# Changing a minibinder's interface with lytic murein transglycosylase D

Our target came from Moraxella membrane-bound lytic murein transglycosylase D: MARKIYQEMGVSPDLVPILLAQLHAESGWNPSAVSPAQAQGLSQFIPSSARRFGVKYGTSDAAVRTQIQGQVKYMNYLLGFFNGNLNHALSAYNWGEGNMQKHLQGKRQMPAETRSYVPKIKRLSGYYR

We started from this 81-residue minibinder: SEKARKYRLLLFLIMFDILRKMRKAAGGGDGDDDEFDKVTEDSYAKLSAEEQEKVLARLEAKIKGNKAAVAHLKKVKRLIA

This is the structural model for those sequences.
Amino acid sequence: MARKIYQEMGVSPDLVPILLAQLHAESGWNPSAVSPAQAQGLSQFIPSSARRFGVKYGTSDAAVRTQIQGQVKYMNYLLGFFNGNLNHALSAYNWGEGNMQKHLQGKRQMPAETRSYVPKIKRLSGYYR
Amino acid sequence: SEKARKYRLLLFLIMFDILRKMRKAAGGGDGDDDEFDKVTEDSYAKLSAEEQEKVLARLEAKIKGNKAAVAHLKKVKRLIA
Repeated sequence: MARKIYQEMGVSPDLVPILLAQLHAESGWNPSAVSPAQAQGLSQFIPSSARRFGVKYGTSDAAVRTQIQGQVKYMNYLLGFFNGNLNHALSAYNWGEGNMQKHLQGKRQMPAETRSYVPKIKRLSGYYR
Repeated sequence: SEKARKYRLLLFLIMFDILRKMRKAAGGGDGDDDEFDKVTEDSYAKLSAEEQEKVLARLEAKIKGNKAAVAHLKKVKRLIA
């Protein structure tokens, strides 16, 4: 499902392993995953971001498709926001683009979870190549 | 081959996570029948192909004993494809 959606949306072949690793890291491939911060599904969207990117929660194929499509839409937005810098876009996916902007200005320290996120994604991406 | 090795590593990570979640749902921690719990990702990656297959067979046998875990593994494979 995910590889087909990535192909349909024109995801670069080089980015496909990164996006697969991201879903692995976010939810362990569990569309029922719920975090303490109310991030839900394969792509771990909070309700406000889910509305923004057309994500529907749930385990049906239709809902899961919106979760994967939403991941691609949000990552494309973040890549544009950070001028193609993948590491910044990945960190912002985990932490928020506003927090990442302030961090780049020297105004906010990156939390331990976010510091660990990019290395984890890159390590996992090797398994999906 | 390298592709086969990557697939074994991926399968290990997926099955290990499934079994960890099964233990949390049952209210237990890692147990002695769970010697594969002592095999971390790094330790697993250093094993020979033969040893890796034996570890996978043990993980798969544990999953077979739980219908929900079997269903989840099938769903994960379908989601990735």

Let's walk around the site. On one side, binder Leu9, Leu10 and Leu13, in helix 1, gathered around target Tyr127. Binder Glu41, in helix 2, hydrogen-bonded to that tyrosine and formed a salt bridge with target Arg123. On the other side, binder Val76, Leu79 and Ile80, in helix 4, lay against target Trp29, while the binder's C-terminal backbone paired with target Met1 and Ala2.

Every structure and every effect on binding here was computed, not measured. Each variant was compared with its parent sequence, the best design up to that point. The residues that change are always the binder's, and the partners they touch are the target's.

## L10I+D17R

In helix 1, Leu10 rested against target Tyr127 and Tyr128, while Asp17 only grazed Gly28. In the prediction, this variant looked like a far better binder than the start.

Ile10 kept both tyrosines, and Arg17 reached the backbone of target His24 and lay against Gly28, despite the like charge of Lys120 nearby. Binder Lys6 and Ile14 also gained contacts. Arginine's reach may have helped, though the changes weren't separated. Both were carried forward.

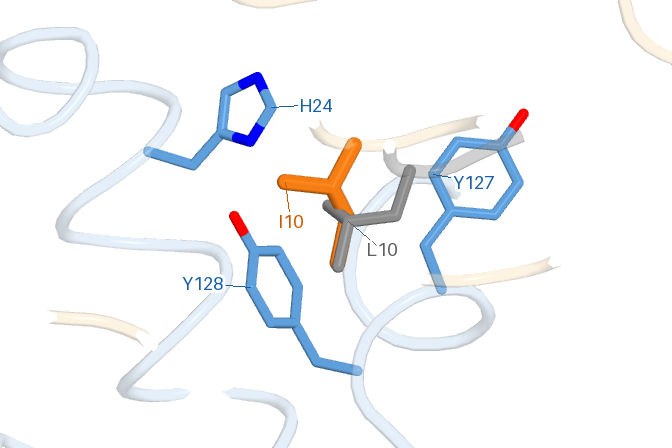
L10I beside target His24, Tyr127 and Tyr128, with the old side chain gray, the new one orange and target residues blue. Throughout, dashed lines are the polar contacts of just the one model drawn; the discussion ignores those that don't recur across predictions.

## K6W+L9M+E41K+K75Y

Lys6, Leu9 and Glu41 all touched target Tyr127, and Lys75, in helix 4, met Pro31 and Thr59. Per the model, these changes probably impaired recognition severely.

Met9 and Tyr75 retained their partners, but Trp6 lost the lysine's hydrogen bond to target Arg129, and Lys41 had no salt bridge. Placing a positive charge opposite target Arg123 was a plausible cost.

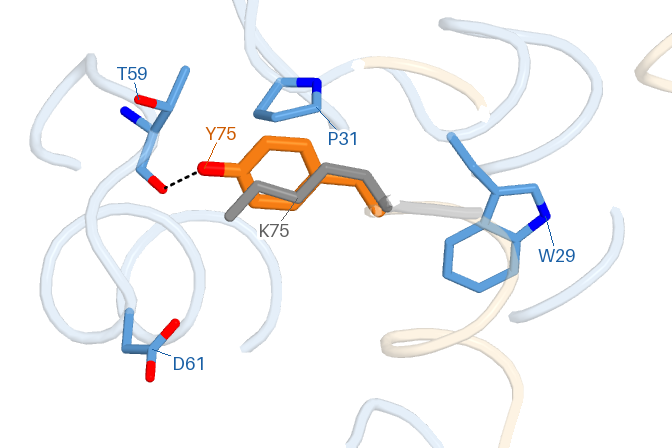
K75Y with target Trp29, Pro31, Thr59 and Asp61.

## K6Y+A81E

Lys6 touched target Tyr127 and the Arg129 backbone, and the terminal Ala81 paired with Met1. The predicted binding outlook was strongly negative.

Glu81 kept its backbone pairing, but Tyr6 found no lasting partner, and binder His72 and Lys75 lost hydrogen bonds. Either the ring or the added acid may have shifted the binder's seating.

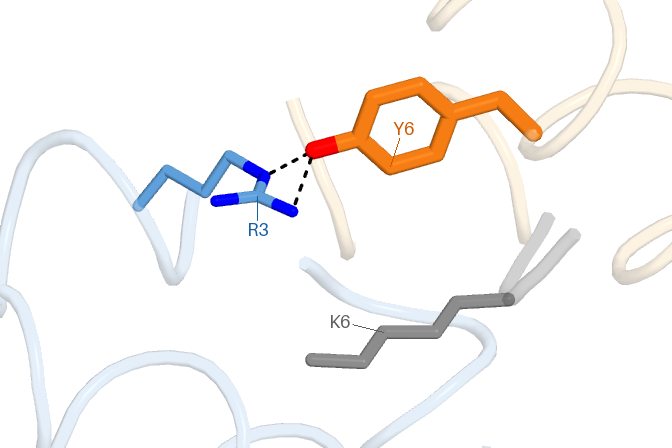
K6Y near target Arg3, with the old binder laid onto the new pose.

## K6E+E41R+K75E+L79E

Here the charges flipped at Lys6 and Glu41, beside target Tyr127, and at Lys75, beside Pro31. Leu79 had nestled among target Met1, Trp29 and Leu42. With these changes, the binder was predicted to grip far worse.

The model couldn't place it reliably, leaving no contacts to read. Burying a carboxylate in leucine's greasy pocket was one likely penalty.

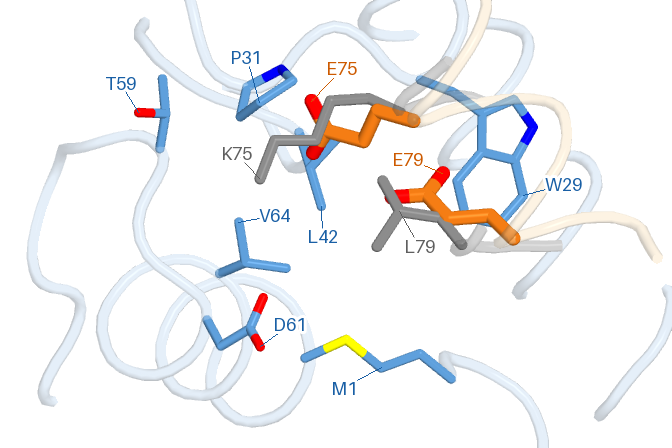
L79E+K75E laid onto the parent's pose, with target Met1, Trp29, Pro31, Leu42 and Thr59.

## K6Y+E41M+V76L+I80M

Lys6 and Glu41 flanked target Tyr127, while Val76 and Ile80 leaned on Trp29. With the parent sequence as the baseline, these changes sharply lowered predicted affinity.

No dependable arrangement emerged. Methionine couldn't supply the charge of Glu41, and a larger residue at 76 might have crowded the tryptophan.

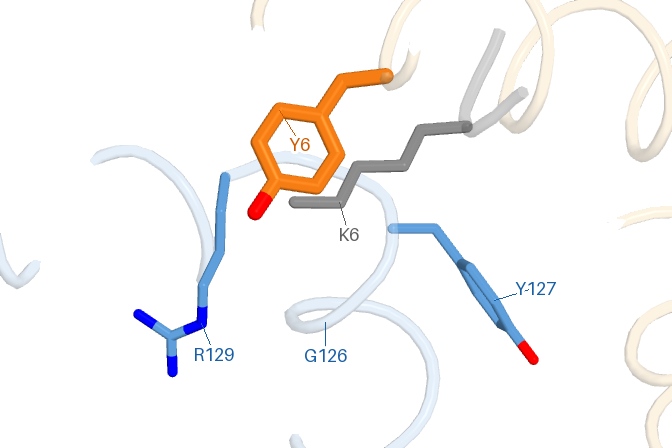
K6Y with target Gly126, Tyr127 and Arg129.

## K6T+E41K

Recall that Lys6 bonded to the backbone of target Arg129, and Glu41 paired with Arg123. One would have expected this variant, from the modelling, to bind far more weakly than its parent.

Both links disappeared, although both new residues touched target Tyr127 and Lys41 even hydrogen-bonded to it. Touching the tyrosine apparently wasn't enough.

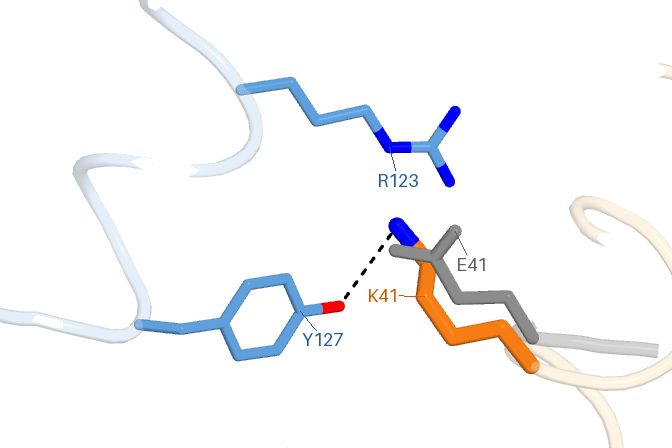
E41K with target Arg123 and Tyr127.

## I10L+R17A+R78M+I80Q

Ile10 touched target Tyr127 and Tyr128, Arg17 held the His24 backbone, Arg78 paired with Asp61, and Ile80 met Trp29. Computationally, this looked like a much worse binder than the parent sequence.

Leu10 retained only Tyr128, and Ala17 fell out of contact. New backbone bonds at the binder's C-terminus seemingly couldn't make up for a looser helix 1.

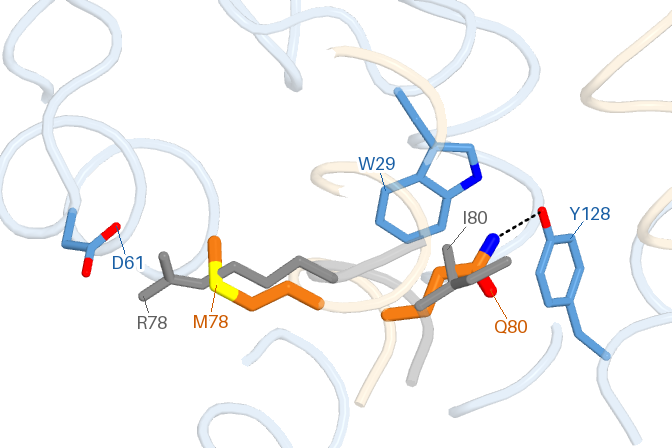
I80Q+R78M with target Trp29, Asp61 and Tyr128.

## K6R+I10R+L79K+A81R

Lys6 and Ile10 sat against target Tyr127, and Leu79 and Ala81 held the target's N-terminus. According to the model, these changes probably did great damage to recognition.

The binder's position became uncertain. A reasonable inference is that charges at 10 and 79 were costly to pull out of water onto largely nonpolar surfaces.

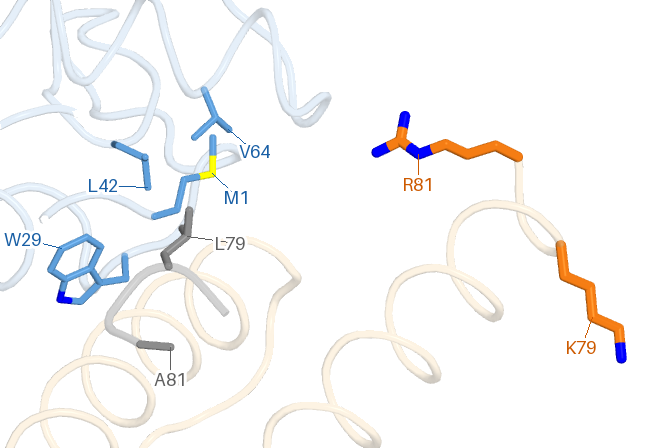
L79K+A81R laid onto the parent's pose, with target Met1, Trp29, Leu42 and Val64.

## L13A+R17K+E41R+L79K

Leu13 spanned target His24 and Tyr127, Arg17 bonded to His24, Glu41 paired with Arg123, and Leu79 sat by Trp29. The computed outlook for binding was very unfavorable.

No trustworthy complex formed in the model. Removing nonpolar bulk and reversing a charge probably disturbed both sides of the site together.

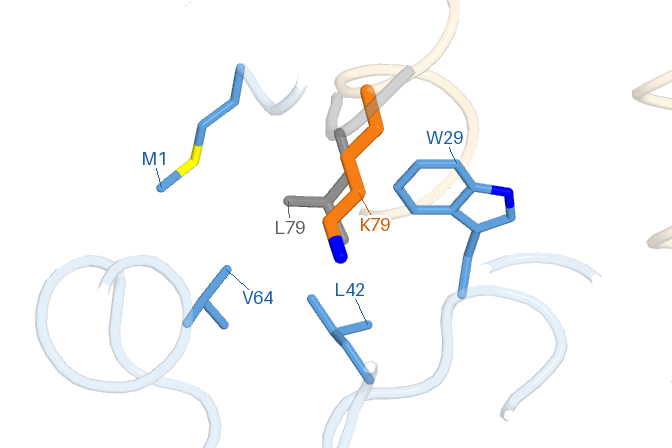
L79K laid onto the parent's pose, with target Met1, Trp29, Leu42 and Val64.

## L9I+K75M

Leu9 lay against target Tyr127, while Lys75 touched Pro31 and hydrogen-bonded to the Thr59 backbone. With this pair, the binder was predicted to grip better.

Ile9 kept the tyrosine, Met75 kept the proline without the hydrogen bond, and binder Ile80 gained a backbone bond to target Arg3. An uncharged chain may have suited the proline's hydrocarbon ring, although Ile9 could also have contributed. Both changes joined the parent sequence.

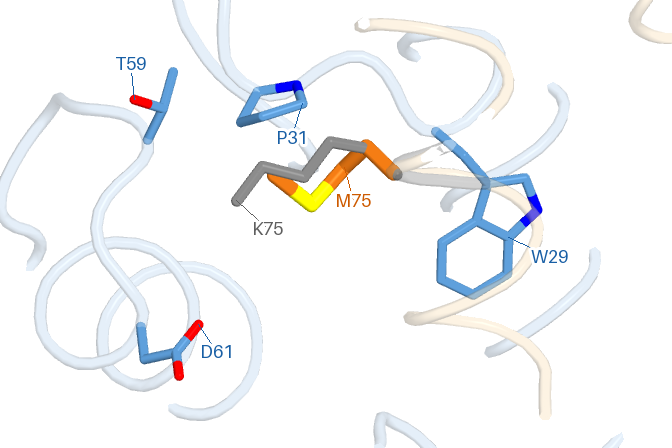
K75M with target Trp29, Pro31, Thr59 and Asp61.

## K6L+I10F+R17L+K21T

Along helix 1, Lys6 and Ile10 met target Tyr127, Arg17 now bonded to the His24 and Ala25 backbones, and Lys21 brushed Asn30. Relative to the parent sequence, these changes lowered computed affinity.

Leu6, Phe10 and Leu17 all made contact, but leucine's side chain cannot donate hydrogen bonds. Losing those from positions 6 and 17 likely mattered.

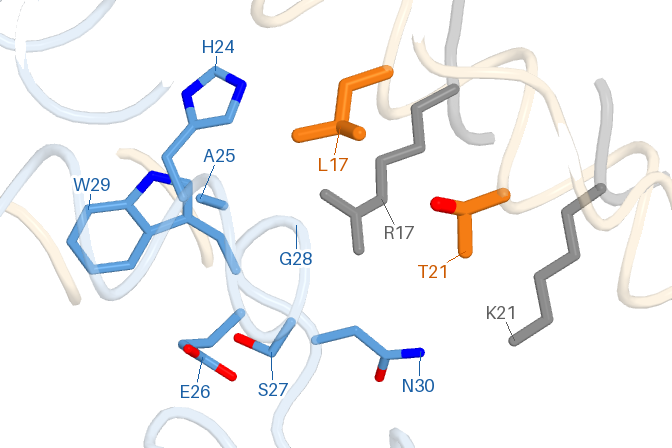
R17L+K21T with the target stretch from His24 to Asn30.

## I14V+D42E+L59F+V76A

Ile14 touched target His24 and Gly28, and Val76 touched Trp29. Asp42 in helix 2 and Leu59 in helix 3 had no regular target partners. This variant was expected to bind more tightly than its parent.

Ala76 still met the tryptophan, Val14 only skimmed the target, and Glu42 and Phe59 remained unengaged. The contacts didn't explain the gain. All four changes were carried forward.

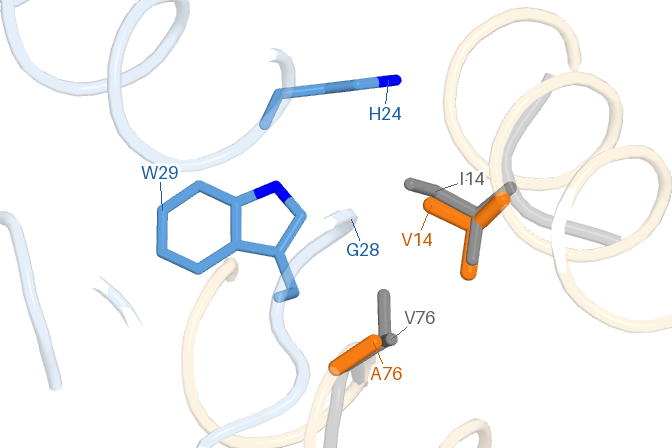
I14V+V76A with target His24, Gly28 and Trp29.

## K6Q+L79R

Lys6 now bonded to the backbone of target Gly126, and Leu79 still sat among Met1, Trp29 and Leu42. As modelled, the variant looked like a worse binder than the parent sequence.

Gln6 kept only Tyr127. Arg79 found a salt bridge with target Asp61 and a hydrogen bond to Thr59, but gave up Leu42 and the backbone pairing with Met1 and Ala2. The new polar links apparently didn't repay those losses.

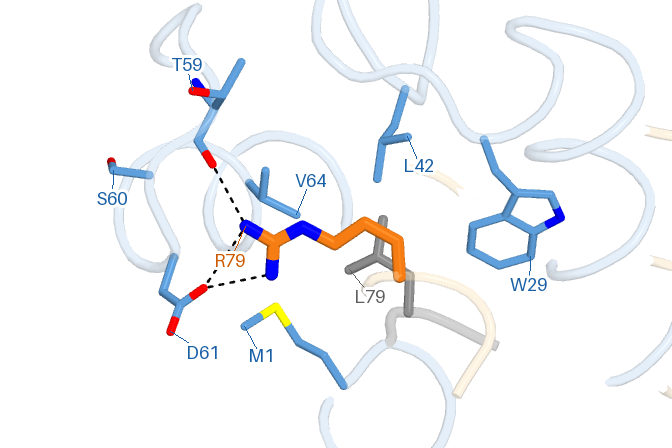
L79R with target Met1, Trp29, Leu42, Thr59, Asp61 and Val64.

## K6R+L13H+E41D+H72Y

Lys6, Leu13 and Glu41 surrounded target Tyr127, and His72, in helix 4, met Gly28 and Asn30. The model suggested that these changes probably impaired recognition.

Tyr72 preserved the histidine's contacts and Arg6 stayed on Tyr127, but His13 left that ring, Asp41 disengaged, and binder Arg17 lost its hydrogen bonds. Aspartate, a carbon shorter than glutamate, may have had the charge without the reach.

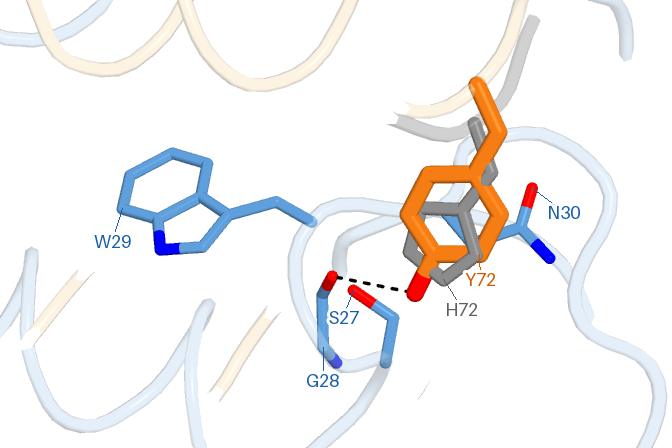
H72Y with target Ser27, Gly28, Trp29 and Asn30.

## K21A+R78E

Lys21 scarcely reached target Asn30, whereas Arg78, in helix 4, formed a salt bridge with Asp61. The predicted binding outlook was roughly neutral.

Ala21 had no stable contact, and Glu78 lost the bridge while its backbone paired with target Met1. That bridge therefore seemed dispensable, or was compensated. The parent sequence stayed.

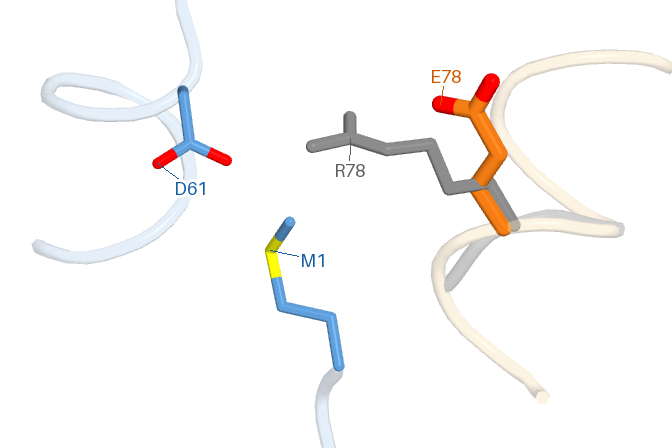
R78E with target Met1 and Asp61.

## K6R+E35D

Lys6 touched target Tyr127 and bonded to Gly126, while Glu35 sat in a loop without a consistent partner. With these changes, the modelled grip was about the same.

Arg6 kept the tyrosine and bonded to the backbone of target Arg129 instead, plausibly an even trade. Asp35 stayed unengaged, and neither change was kept.

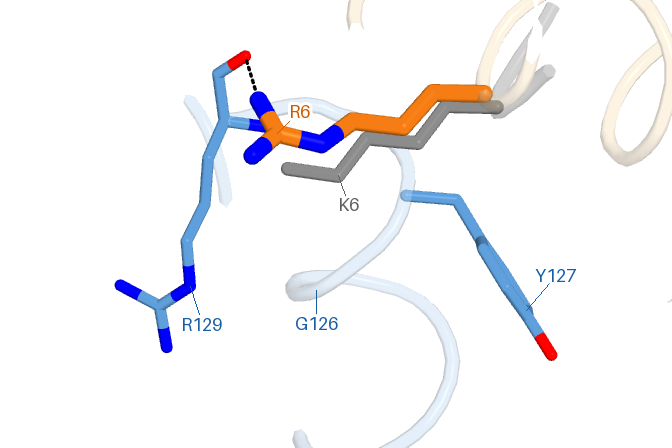
K6R with target Gly126, Tyr127 and Arg129.

## I10M+E41I+A76P+I80F

Ile10 and Glu41 contacted target Tyr127, and Ala76 and Ile80 contacted Trp29. Against the parent baseline, predicted affinity dropped steeply.

The model settled on no convincing placement. Proline may have disrupted helix 4, and isoleucine at 41 had no charge to offer target Arg123.

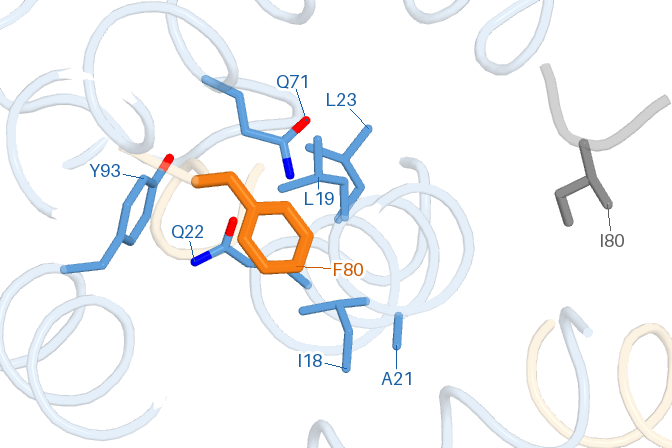
I80F laid onto the parent's pose, with target Ile18, Leu19, Ala21, Gln22, Leu23, Gln71 and Tyr93.

## L13D+I80R

Leu13 lay against target His24 and Tyr127, while Ile80 touched Trp29 and made a backbone bond to Arg3. One would have expected weaker binding from this variant, given the prediction.

Asp13 hydrogen-bonded to His24, and Arg80 touched Trp29 and Tyr128. But binder positions 13 and 41 both lost target Tyr127, which may have outweighed those additions.

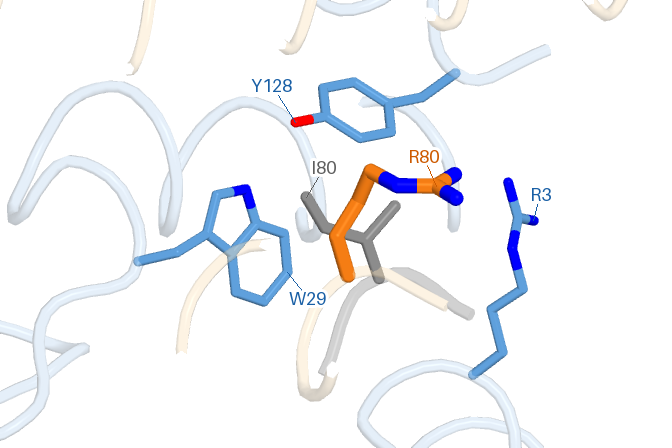
I80R with target Arg3, Trp29 and Tyr128.

## K6R+M15L

Lys6 met target Gly126 and Tyr127, while Met15, also in helix 1, had no persistent target contact. In the model, this looked like neither a better nor a worse binder than its parent.

Arg6 again bonded to target Arg129, Leu15 remained unengaged, and binder Ile80 picked up target Tyr128. Arginine seemed an adequate stand-in for lysine, but neither change was kept.

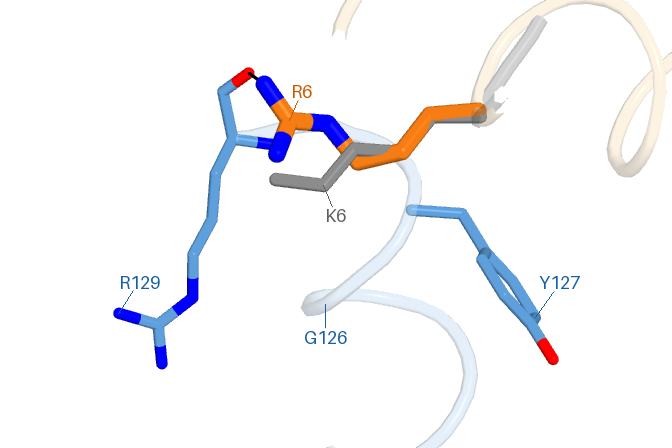
K6R beside target Gly126, Tyr127 and Arg129.

## What this target wanted from a binder

The best design overall came from the I14V+D42E+L59F+V76A variant, which also carried L10I+D17R and L9I+K75M. It was predicted to bind far better than the start, with a confidently modelled interface.

Its sequence was: SEKARKYRIILFLVMFRILRKMRKAAGGGDGDDDEFDKVTEESYAKLSAEEQEKVLARFEAKIKGNKAAVAHLKMAKRLIA

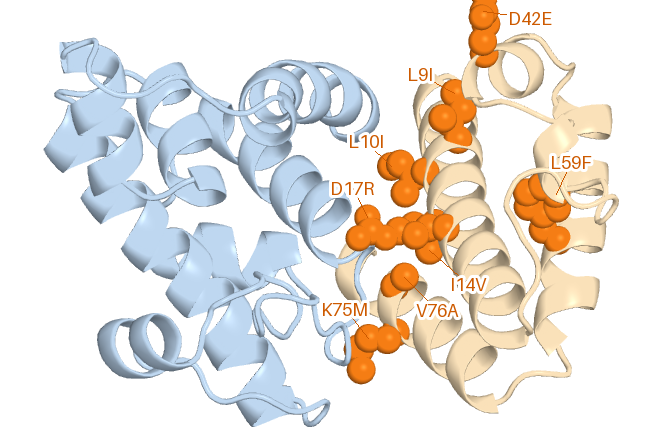
The whole final complex, with the target pale blue, the binder pale orange and side chains that differ from the start as orange spheres.

So what should you take away? Changes came in groups, so each preference is an inference. Around target Tyr127 and Tyr128, the predictions favored aliphatic side chains at binder positions 9, 10 and 13, with glutamate at 41 reaching target Arg123. Every variant that replaced that glutamate fared worse. They also favored long hydrogen-bond donors facing the target's backbone: lysine or arginine at 6, and arginine at 17.

Around target Trp29 and Pro31, they favored a nonpolar face of binder Met75, a small Ala76, Leu79 and Ile80, with the end of the chain paired to the target's N-terminal backbone. The salt bridge from binder Arg78 appeared optional.

By these predictions, the things to avoid were a charge at binder position 79, a small or polar residue at 13, the loss of arginine at 17, and a shorter, neutral or positive side chain at 41.